The target is the chemotaxis protein CheX from a Deltaproteobacteria bacterium.

Target sequence: MKDAISEVLETMFFMFVDFDGDCPGDHYSDCESFISLKNNKGRVDIAFKVREEFARMISANLLGLDELDVTQEDMEDTMKEFANMVGGNYKARFDVNNQWELGIPQFRNLTGTSGDPADAGLLFFCFGRSMGKVEWWNRAC

Starting antibody Fv, numbered sequentially along its heavy (H:) and light (L:) chains: VH: EVQLQESGPGLVKPSQSLSLTCTVTGYSITRRYSWNWLRQLPGNKLEWMGYITFKGETSYNPSLKRRISITRDTSKNQFFLQLNSVTTEDTATYYCARSTYGGIIGLDYWGQGTSVTVSS VL: DIQMTQTTSSLSASLGDRVTISCRASQDIIKNLNWYQQKPDGTVKLLIYYAFLLYSGVPSRFSGSGSGTDYSLTISNLDQDDIATYFCQQSLELPLTFGGGTKLEIK

A model of the two together, with the target as the first chain:
Amino acid sequence: MKDAISEVLETMFFMFVDFDGDCPGDHYSDCESFISLKNNKGRVDIAFKVREEFARMISANLLGLDELDVTQEDMEDTMKEFANMVGGNYKARFDVNNQWELGIPQFRNLTGTSGDPADAGLLFFCFGRSMGKVEWWNRAC
Amino acid sequence: EVQLQESGPGLVKPSQSLSLTCTVTGYSITRRYSWNWLRQLPGNKLEWMGYITFKGETSYNPSLKRRISITRDTSKNQFFLQLNSVTTEDTATYYCARSTYGGIIGLDYWGQGTSVTVSS
Amino acid sequence: DIQMTQTTSSLSASLGDRVTISCRASQDIIKNLNWYQQKPDGTVKLLIYYAFLLYSGVPSRFSGSGSGTDYSLTISNLDQDDIATYFCQQSLELPLTFGGGTKLEIK
Repeated sequence: MKDAISEVLETMFFMFVDFDGDCPGDHYSDCESFISLKNNKGRVDIAFKVREEFARMISANLLGLDELDVTQEDMEDTMKEFANMVGGNYKARFDVNNQWELGIPQFRNLTGTSGDPADAGLLFFCFGRSMGKVEWWNRAC
Repeated sequence: EVQLQESGPGLVKPSQSLSLTCTVTGYSITRRYSWNWLRQLPGNKLEWMGYITFKGETSYNPSLKRRISITRDTSKNQFFLQLNSVTTEDTATYYCARSTYGGIIGLDYWGQGTSVTVSS
Repeated sequence: DIQMTQTTSSLSASLGDRVTISCRASQDIIKNLNWYQQKPDGTVKLLIYYAFLLYSGVPSRFSGSGSGTDYSLTISNLDQDDIATYFCQQSLELPLTFGGGTKLEIK
């Protein structure tokens, strides 16, 4: 997961992020993009939960805009594309026989914190104070 | 849903100007992205002709420079192709398409295409 | 200008087969390569961008690979709907340029 996020952010968004303990201690998320990988054996659900500053920064970088010109719709579209890019990159690293189907990304605003990472992967990432996390779950059919 | 639709005359005489309209629905052409014209010449030869950005900035294929003009009417959410001094070699299917700034994602929405014949 | 070459202009295969379509750039394009599907009715769809990233909603039986000057599109488990012409396109620099296309027929 870490390598997929790094590669996408570096190549598509021109950003070099820090992970986990190198990130600031205060963490909250303003929005989420979500994508699934599925086959006949199960699915992998992936959620990207980020601060608005992170969503705005990746949008500005992808679209070639100043951050002040980024709109809410730009952030929604970019967060969906980010999920597609990381999901596709992650898939490419393990699905050598192309047996998994990449789903359509979804977006929502977050109004509270939730998420139980009991059986989930969890990774924090940041660019300065622009913060996010990824949570992913392996689920049986 | 973002949709693009080409329209214009299907027949143009040599030495005249070719004028096409792309009508965009489901997304404002002034909000984001680049708005492209392409054509498919005989033999499956796809050629990028040029674009106009959401800011109104244009870029053209050097092979068509001095003959091509891309403009827009933001009130109608339309952008236009004008190709001057056409010859029979300009006979093609013409497409309009959307791309991200810088082209990272590519041409993600295409019109259906419109056939244009240049003939006497 | 960067020239894009698809050496195979036509390809025939059976339902359920796996096929690979090749594309070569005249210079290193650093994975700035897209793949498009043109159906017989002229409808064009984006399949793959950045050499291997699947466009949203495209079936995963489509996959892309390659680096430098050499790229390929692989279609697994061929379906009747895969009858189309496939084009590669470089996005490193303007003018954007396309390969000559590979027409896929299923027998």

Every structure and outcome here comes from a model's prediction, and none from an experiment.

## Design 1: H:R32Y

Is binding to the target preserved in the H:R32Y variant? No, predicted binding is greatly reduced.

In CDR-H1, H:R32 forms a salt bridge with the target's D74, hydrogen-bonds to the D69 backbone and lies against L63 and L65. Tyrosine offers bulk but no positive charge, which may be why the variant has no reliable pose. The starting design remains the running best.

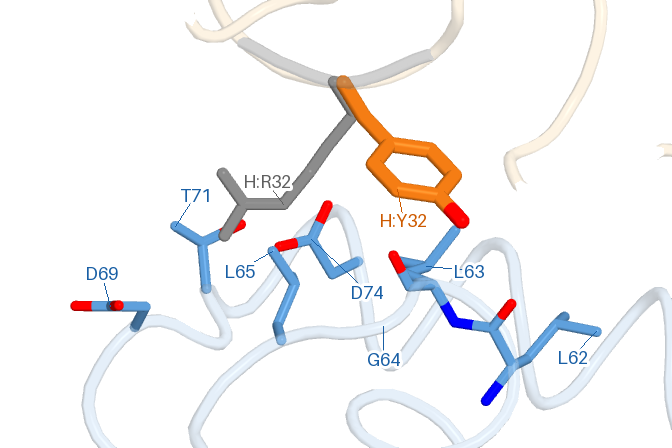
H:R32Y overlaid on the earlier pose near L63, L65 and D74, with the old side chain gray, the new one orange and target residues blue. Throughout, dashed lines are the polar contacts of just the one model drawn; some don't hold up in repeat predictions, and the text doesn't count them.

## Design 2: H:R32F + L:Y49W

Is the antibody a worse binder after H:R32F + L:Y49W than the running best? Yes, it is predicted to bind far worse.

Phenylalanine again removes the charge facing D74. Tryptophan replaces a framework tyrosine that hydrogen-bonds to the target's E81 and N84 and rests on M85. No dependable pose emerges, and either mutation could be responsible.

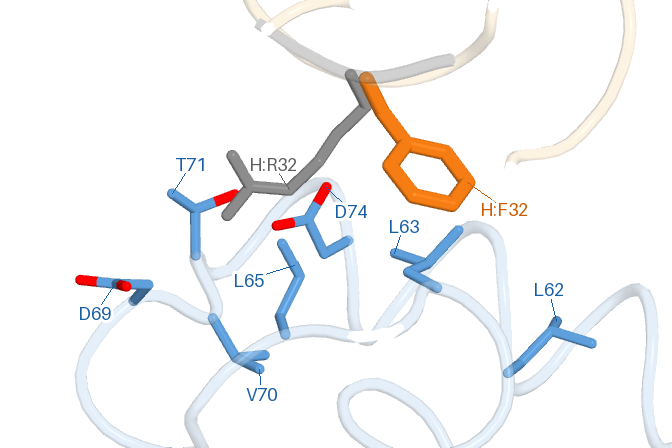
H:R32F overlaid on the earlier pose beside target L63, L65 and D74.

## Design 3: H:I105Y + L:Y50L

Is binding diminished in the H:I105Y + L:Y50L variant? Yes, sharply, according to the prediction.

H:I105 in CDR-H3 leans on the target's E81, while L:Y50 in CDR-L2 covers T11 and M12. One position grows and the other loses its ring, so both fits may suffer, but the model cannot place this variant with confidence.

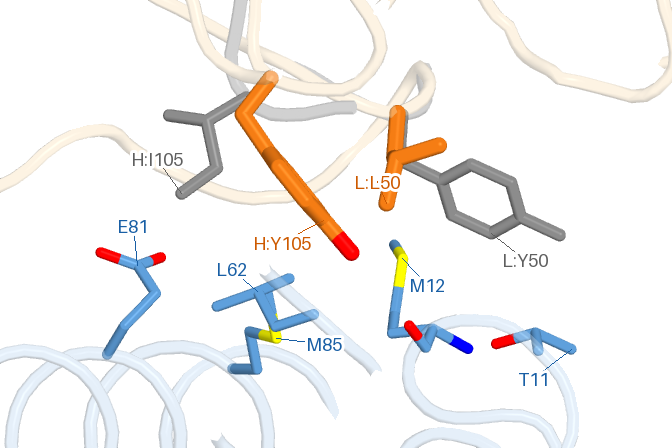
H:I105Y + L:Y50L overlaid on the earlier pose with target T11, M12, E81 and M85.

## Design 4: H:R31K + L:Y49H

Would H:R31K + L:Y49H compromise the antibody's hold? Yes, the modelled hold is much weaker.

H:R31 in CDR-H1 pairs with the target's acidic E73, D74 and D77. Lysine keeps the charge but lacks arginine's broad hydrogen-bonding tip, and histidine may be too short to reach E81 and N84 as L:Y49 does. These look like mild changes, yet together they leave no convincing pose.

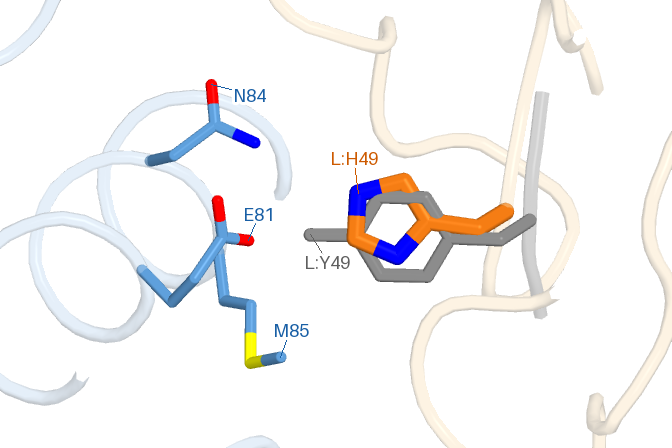
L:Y49H with target E81, N84 and M85.

## Design 5: L:K31H

How does L:K31H rate as a modification to binding? Highly beneficial, the model predicts, and it becomes the running best.

In CDR-L1, the lysine only grazes the target's E7, whereas histidine hydrogen-bonds to it. A compact ring may present its donor more steadily than a flexible chain.

The pose also shifts. H:K55 gains a hydrogen bond to the G64 backbone, H:I104 meets F14 and H:I105 meets M85. Meanwhile H:R31 stops packing against E73, H:R32 against D74, and L:Y49 loses its bond to N84. The gain may therefore owe something to the whole rearrangement.

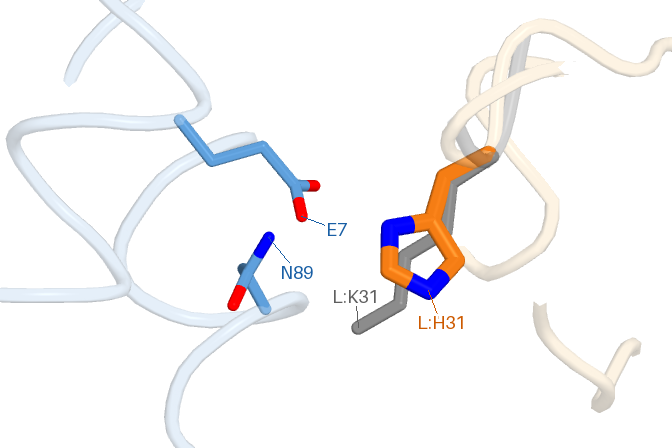
L:K31H near target E7 and N89, with the old binder overlaid on the new pose.

## Design 6: H:T100I + L:H31E

Does binding survive H:T100I + L:H31E? No, it falls steeply in the prediction.

H:T100 in CDR-H3 has no stable contact with the target, though it could help shape the loop. Glutamate replaces the histidine bonded to E7, setting acid beside acid. Repulsion is a plausible reason that no firm pose is found, but the pairing prevents us from isolating it.

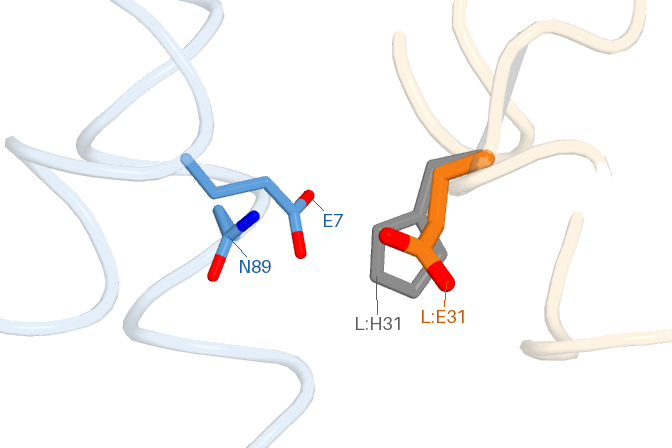
L:H31E overlaid on the earlier pose near target E7 and N89.

## Design 7: H:Y101I + L:Y49D

Does H:Y101I + L:Y49D make a worse binder than the running best? Yes, a far worse one by prediction.

H:Y101 in CDR-H3 lies against the target's L63 and G64, where a flat ring may fit better than branched isoleucine. Aspartate brings negative charge to the position where L:Y49 hydrogen-bonds to E81. The pose becomes uncertain, and both mutations are suspects.

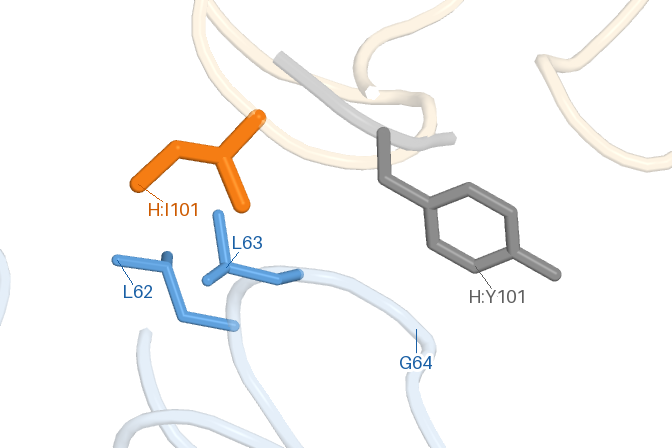
H:Y101I overlaid on the earlier pose beside target L62, L63 and G64.

## Design 8: H:R32G

Is binding diminished in the H:R32G variant? Yes, the computed loss is large.

Glycine gives up both the packing against the target's L65 and the salt bridge to D74, and no trustworthy pose remains. Large rings and no side chain at all have now fared alike here, suggesting that arginine's charge and reach matter more than bulk.

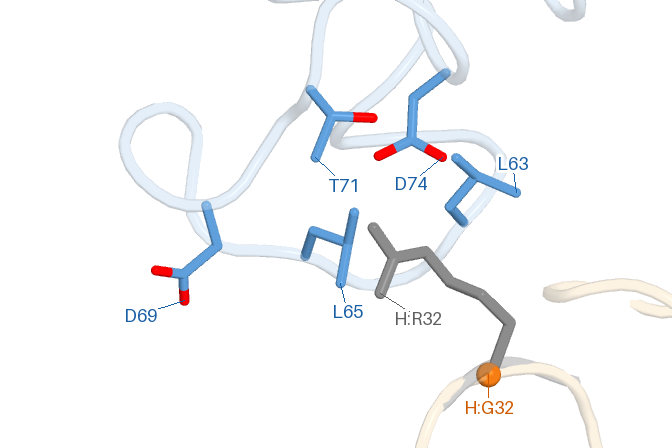
H:R32G overlaid on the earlier pose near target L65 and D74.

## Design 9: H:F54R + L:Y50M

Would H:F54R + L:Y50M loosen the hold on the target? Yes, severely, the model suggests.

H:F54 in CDR-H2 rests on the target's L65, a greasy partner for a charged arginine. In the running best, L:Y50 packs against V8, M12 and M85 and hydrogen-bonds to E7 and N89. Methionine might imitate that packing but has no hydroxyl. Without a settled pose, we cannot divide the blame.

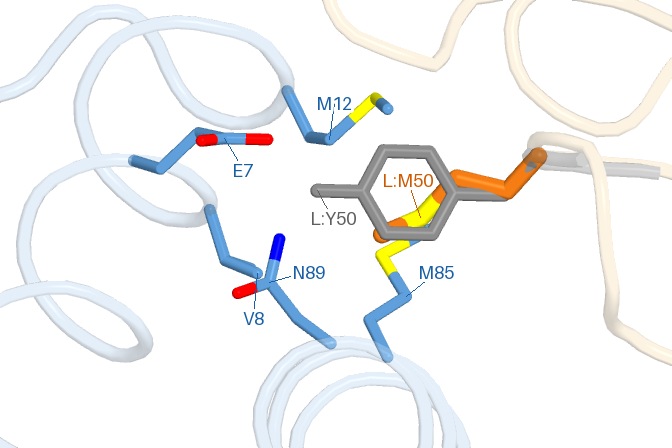
L:Y50M among target E7, V8, M12, M85 and N89.

## Design 10: L:H31P + L:Y50F

How should we rate L:H31P + L:Y50F? As very harmful to predicted binding.

Proline cannot donate histidine's hydrogen bond to the target's E7 and may bend CDR-L1. Phenylalanine keeps the ring of L:Y50 but drops the hydroxyl available to E7 and N89. Both strip polar groups from the same patch, which may explain why the model finds no secure placement.

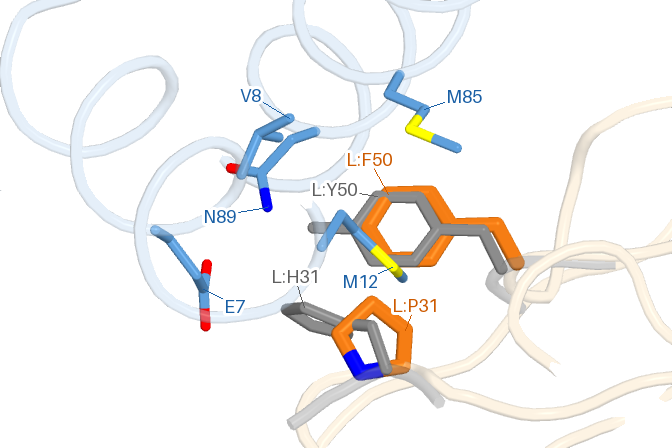
L:H31P + L:Y50F with target E7, V8, M12, M85 and N89.

## Design 11: L:H31R

Is binding preserved with L:H31R? No, it is expected to drop a long way.

Arginine seems a natural partner for the target's E7, yet replacing the hydrogen-bonded histidine leaves no credible pose. Recall that lysine here also does much worse than histidine. This position apparently rewards the ring's size and geometry more than a long, positive side chain.

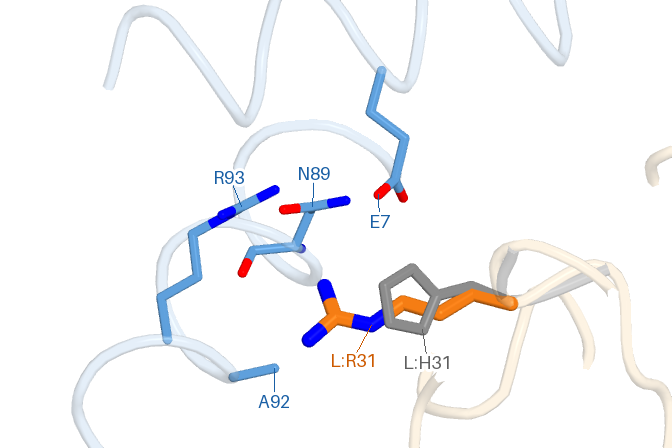
L:H31R overlaid on the earlier pose near target E7, N89, A92 and R93.

## Design 12: H:G102R + L:I30R

Is the antibody a worse binder after H:G102R + L:I30R? No, it is predicted to bind better, and this is the new running best.

L:R30 in CDR-L1 keeps isoleucine's packing against the target's E7 and T11 and adds salt bridges to E7 and E10. Position H:102 in CDR-H3 makes no lasting contact as either glycine or arginine. The contacts point toward L:I30R, though neither mutation is tested alone. Notice that arginine finds acidic partners here, just one position from where it fares badly.

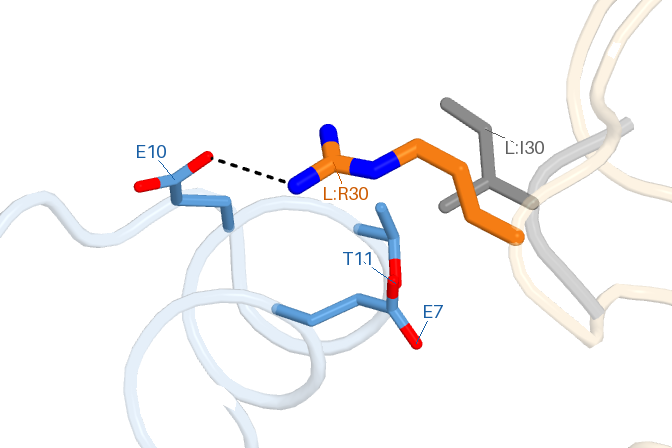
L:I30R with target E7, E10 and T11.

## Design 13: L:Y50K

Does L:Y50K diminish binding? Yes, predicted binding is much diminished.

L:Y50 now sits against the target's V8, M12 and M85 and hydrogen-bonds to N89. Lysine can donate hydrogen bonds, but it would put a charge among nonpolar side chains with no ring to cover them. That mismatch probably contributes to the lack of a well-defined pose.

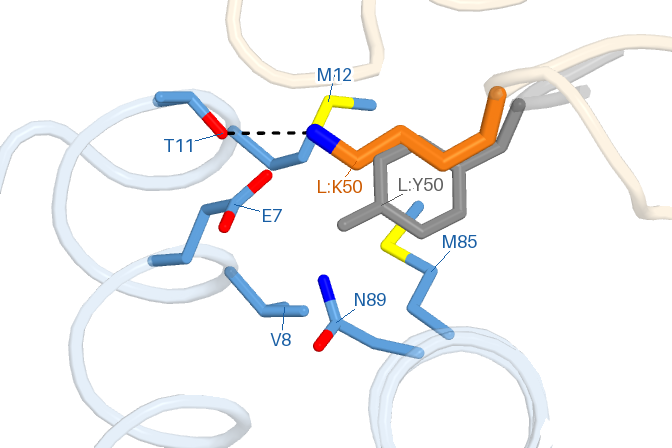
L:Y50K among target V8, M12, M85 and N89.

## Design 14: L:Y50W

Would L:Y50W compromise the hold? Yes, the prediction is for a far weaker one.

This time we have a pose to inspect. Tryptophan still packs against the target's V8, M12 and M85 and even adds T11, but the hydrogen bond to N89 is gone. Broader packing does not compensate, so the site seems to favor tyrosine's particular shape and hydroxyl.

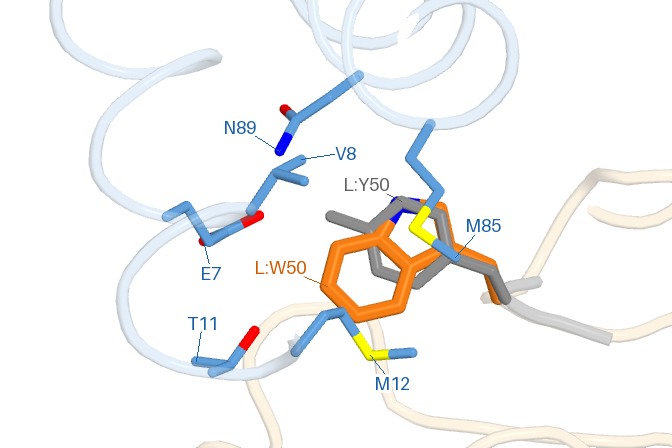
L:Y50W among target V8, T11, M12, M85 and N89.

## Design 15: H:I104K + L:N32V

How does H:I104K + L:N32V rate? Beneficial in the model, and it takes over as the running best.

In CDR-H3, H:K104 retains isoleucine's packing against the target's M12 and F14 and adds a hydrogen bond to the T11 backbone. Lysine suits both jobs, with a nonpolar stem and a polar tip. In CDR-L1, L:V32 settles against T11 and M12, which asparagine scarcely reaches. H:R102 also gains a hydrogen bond to the N61 backbone. The credit belongs to the pair.

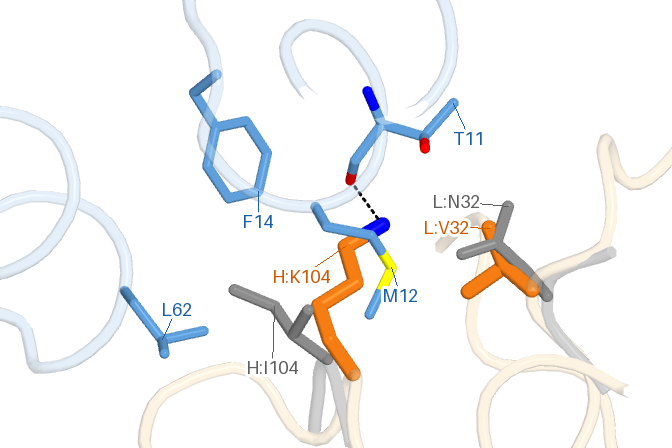
H:I104K + L:N32V with target T11, M12, F14 and L62.

## Design 16: H:F54L

Is binding preserved in the H:F54L variant? Yes, predicted binding is essentially unchanged, and the running best stays, with its phenylalanine.

Leucine keeps the contact with the target's L65 but loses G64. H:K55 trades its bond to the G64 backbone for a salt bridge with D66, and H:R102 lets go of N61. H:R32 regains its D69 backbone bond and its packing against D74. These changes appear to balance, so a ring seems optional here.

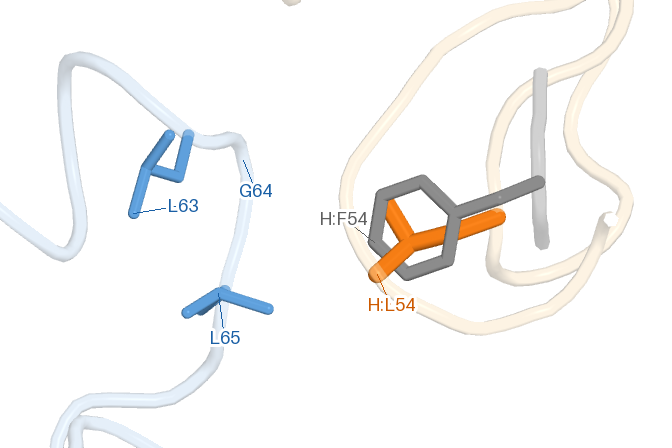
H:F54L beside target L63, G64 and L65.

## Design 17: L:Y49N + L:Y50S

Is the antibody a worse binder after L:Y49N + L:Y50S than the running best? Yes, it is predicted to bind worse.

L:N49 only brushes the target's E81, losing tyrosine's hydrogen bond. L:S50 hardly reaches M12 and M85 and gives up V8 and N89. H:I105 picks up packing against E81, but L:R30 loses its salt bridge to E7. Both replacements are polar, yet seem too short for the work. The contacts do not explain why this loss is milder than with the other L:Y50 mutations.

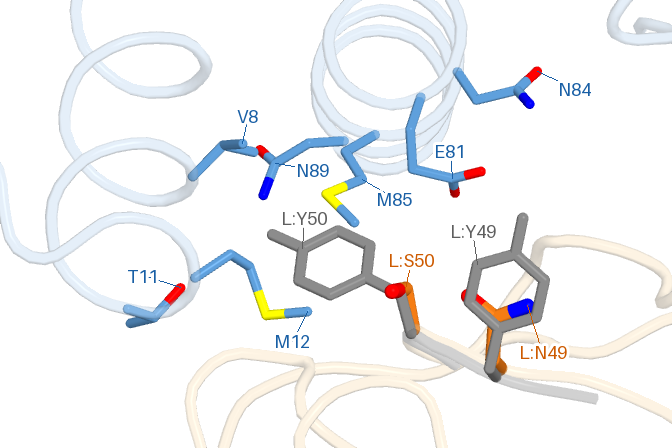
L:Y49N + L:Y50S with target V8, M12, E81, M85 and N89.

## What this target wants

The best design overall is design 15, which carries H:G102R + H:I104K + L:I30R + L:K31H + L:N32V. It has a confidently modelled interface and is predicted to bind far better than the start.

Final sequence: VH: EVQLQESGPGLVKPSQSLSLTCTVTGYSITRRYSWNWLRQLPGNKLEWMGYITFKGETSYNPSLKRRISITRDTSKNQFFLQLNSVTTEDTATYYCARSTYRGKIGLDYWGQGTSVTVSS VL: DIQMTQTTSSLSASLGDRVTISCRASQDIRHVLNWYQQKPDGTVKLLIYYAFLLYSGVPSRFSGSGSGTDYSLTISNLDQDDIATYFCQQSLELPLTFGGGTKLEIK

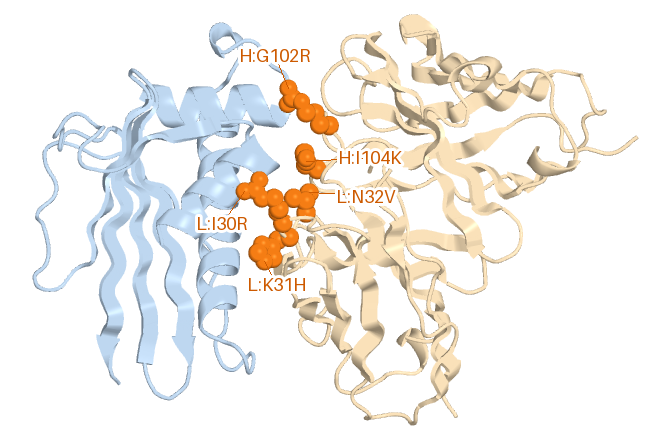
The whole final complex, with the target pale blue, the binder pale orange and side chains that differ from the start as orange spheres.

At the target's acidic E7 and E10, the predictions favor arginine at L:30 and histidine at L:31. Over the neighboring T11, M12 and F14, they favor the pairing of a small nonpolar valine at L:32 with a lysine at H:104 that both packs and reaches the backbone. Tyrosine is preferred at L:50, covering V8, M12 and M85 while bonding to N89. It also looks worth keeping at L:49 against E81, although that position is only ever changed alongside another.

On the heavy chain, the predictions favor arginine at H:32 for D74 and a nonpolar side chain, phenylalanine or leucine, at H:54 for L65. H:Y101 and H:I105 supply further packing, while H:K55 and H:R102 bond to the target's backbone.

They disfavor removing the charge at H:32, putting long basic side chains at L:31, and replacing L:Y50, even with a larger ring. Acidic residues facing E7 or E81 also look risky, though that evidence comes from paired mutations.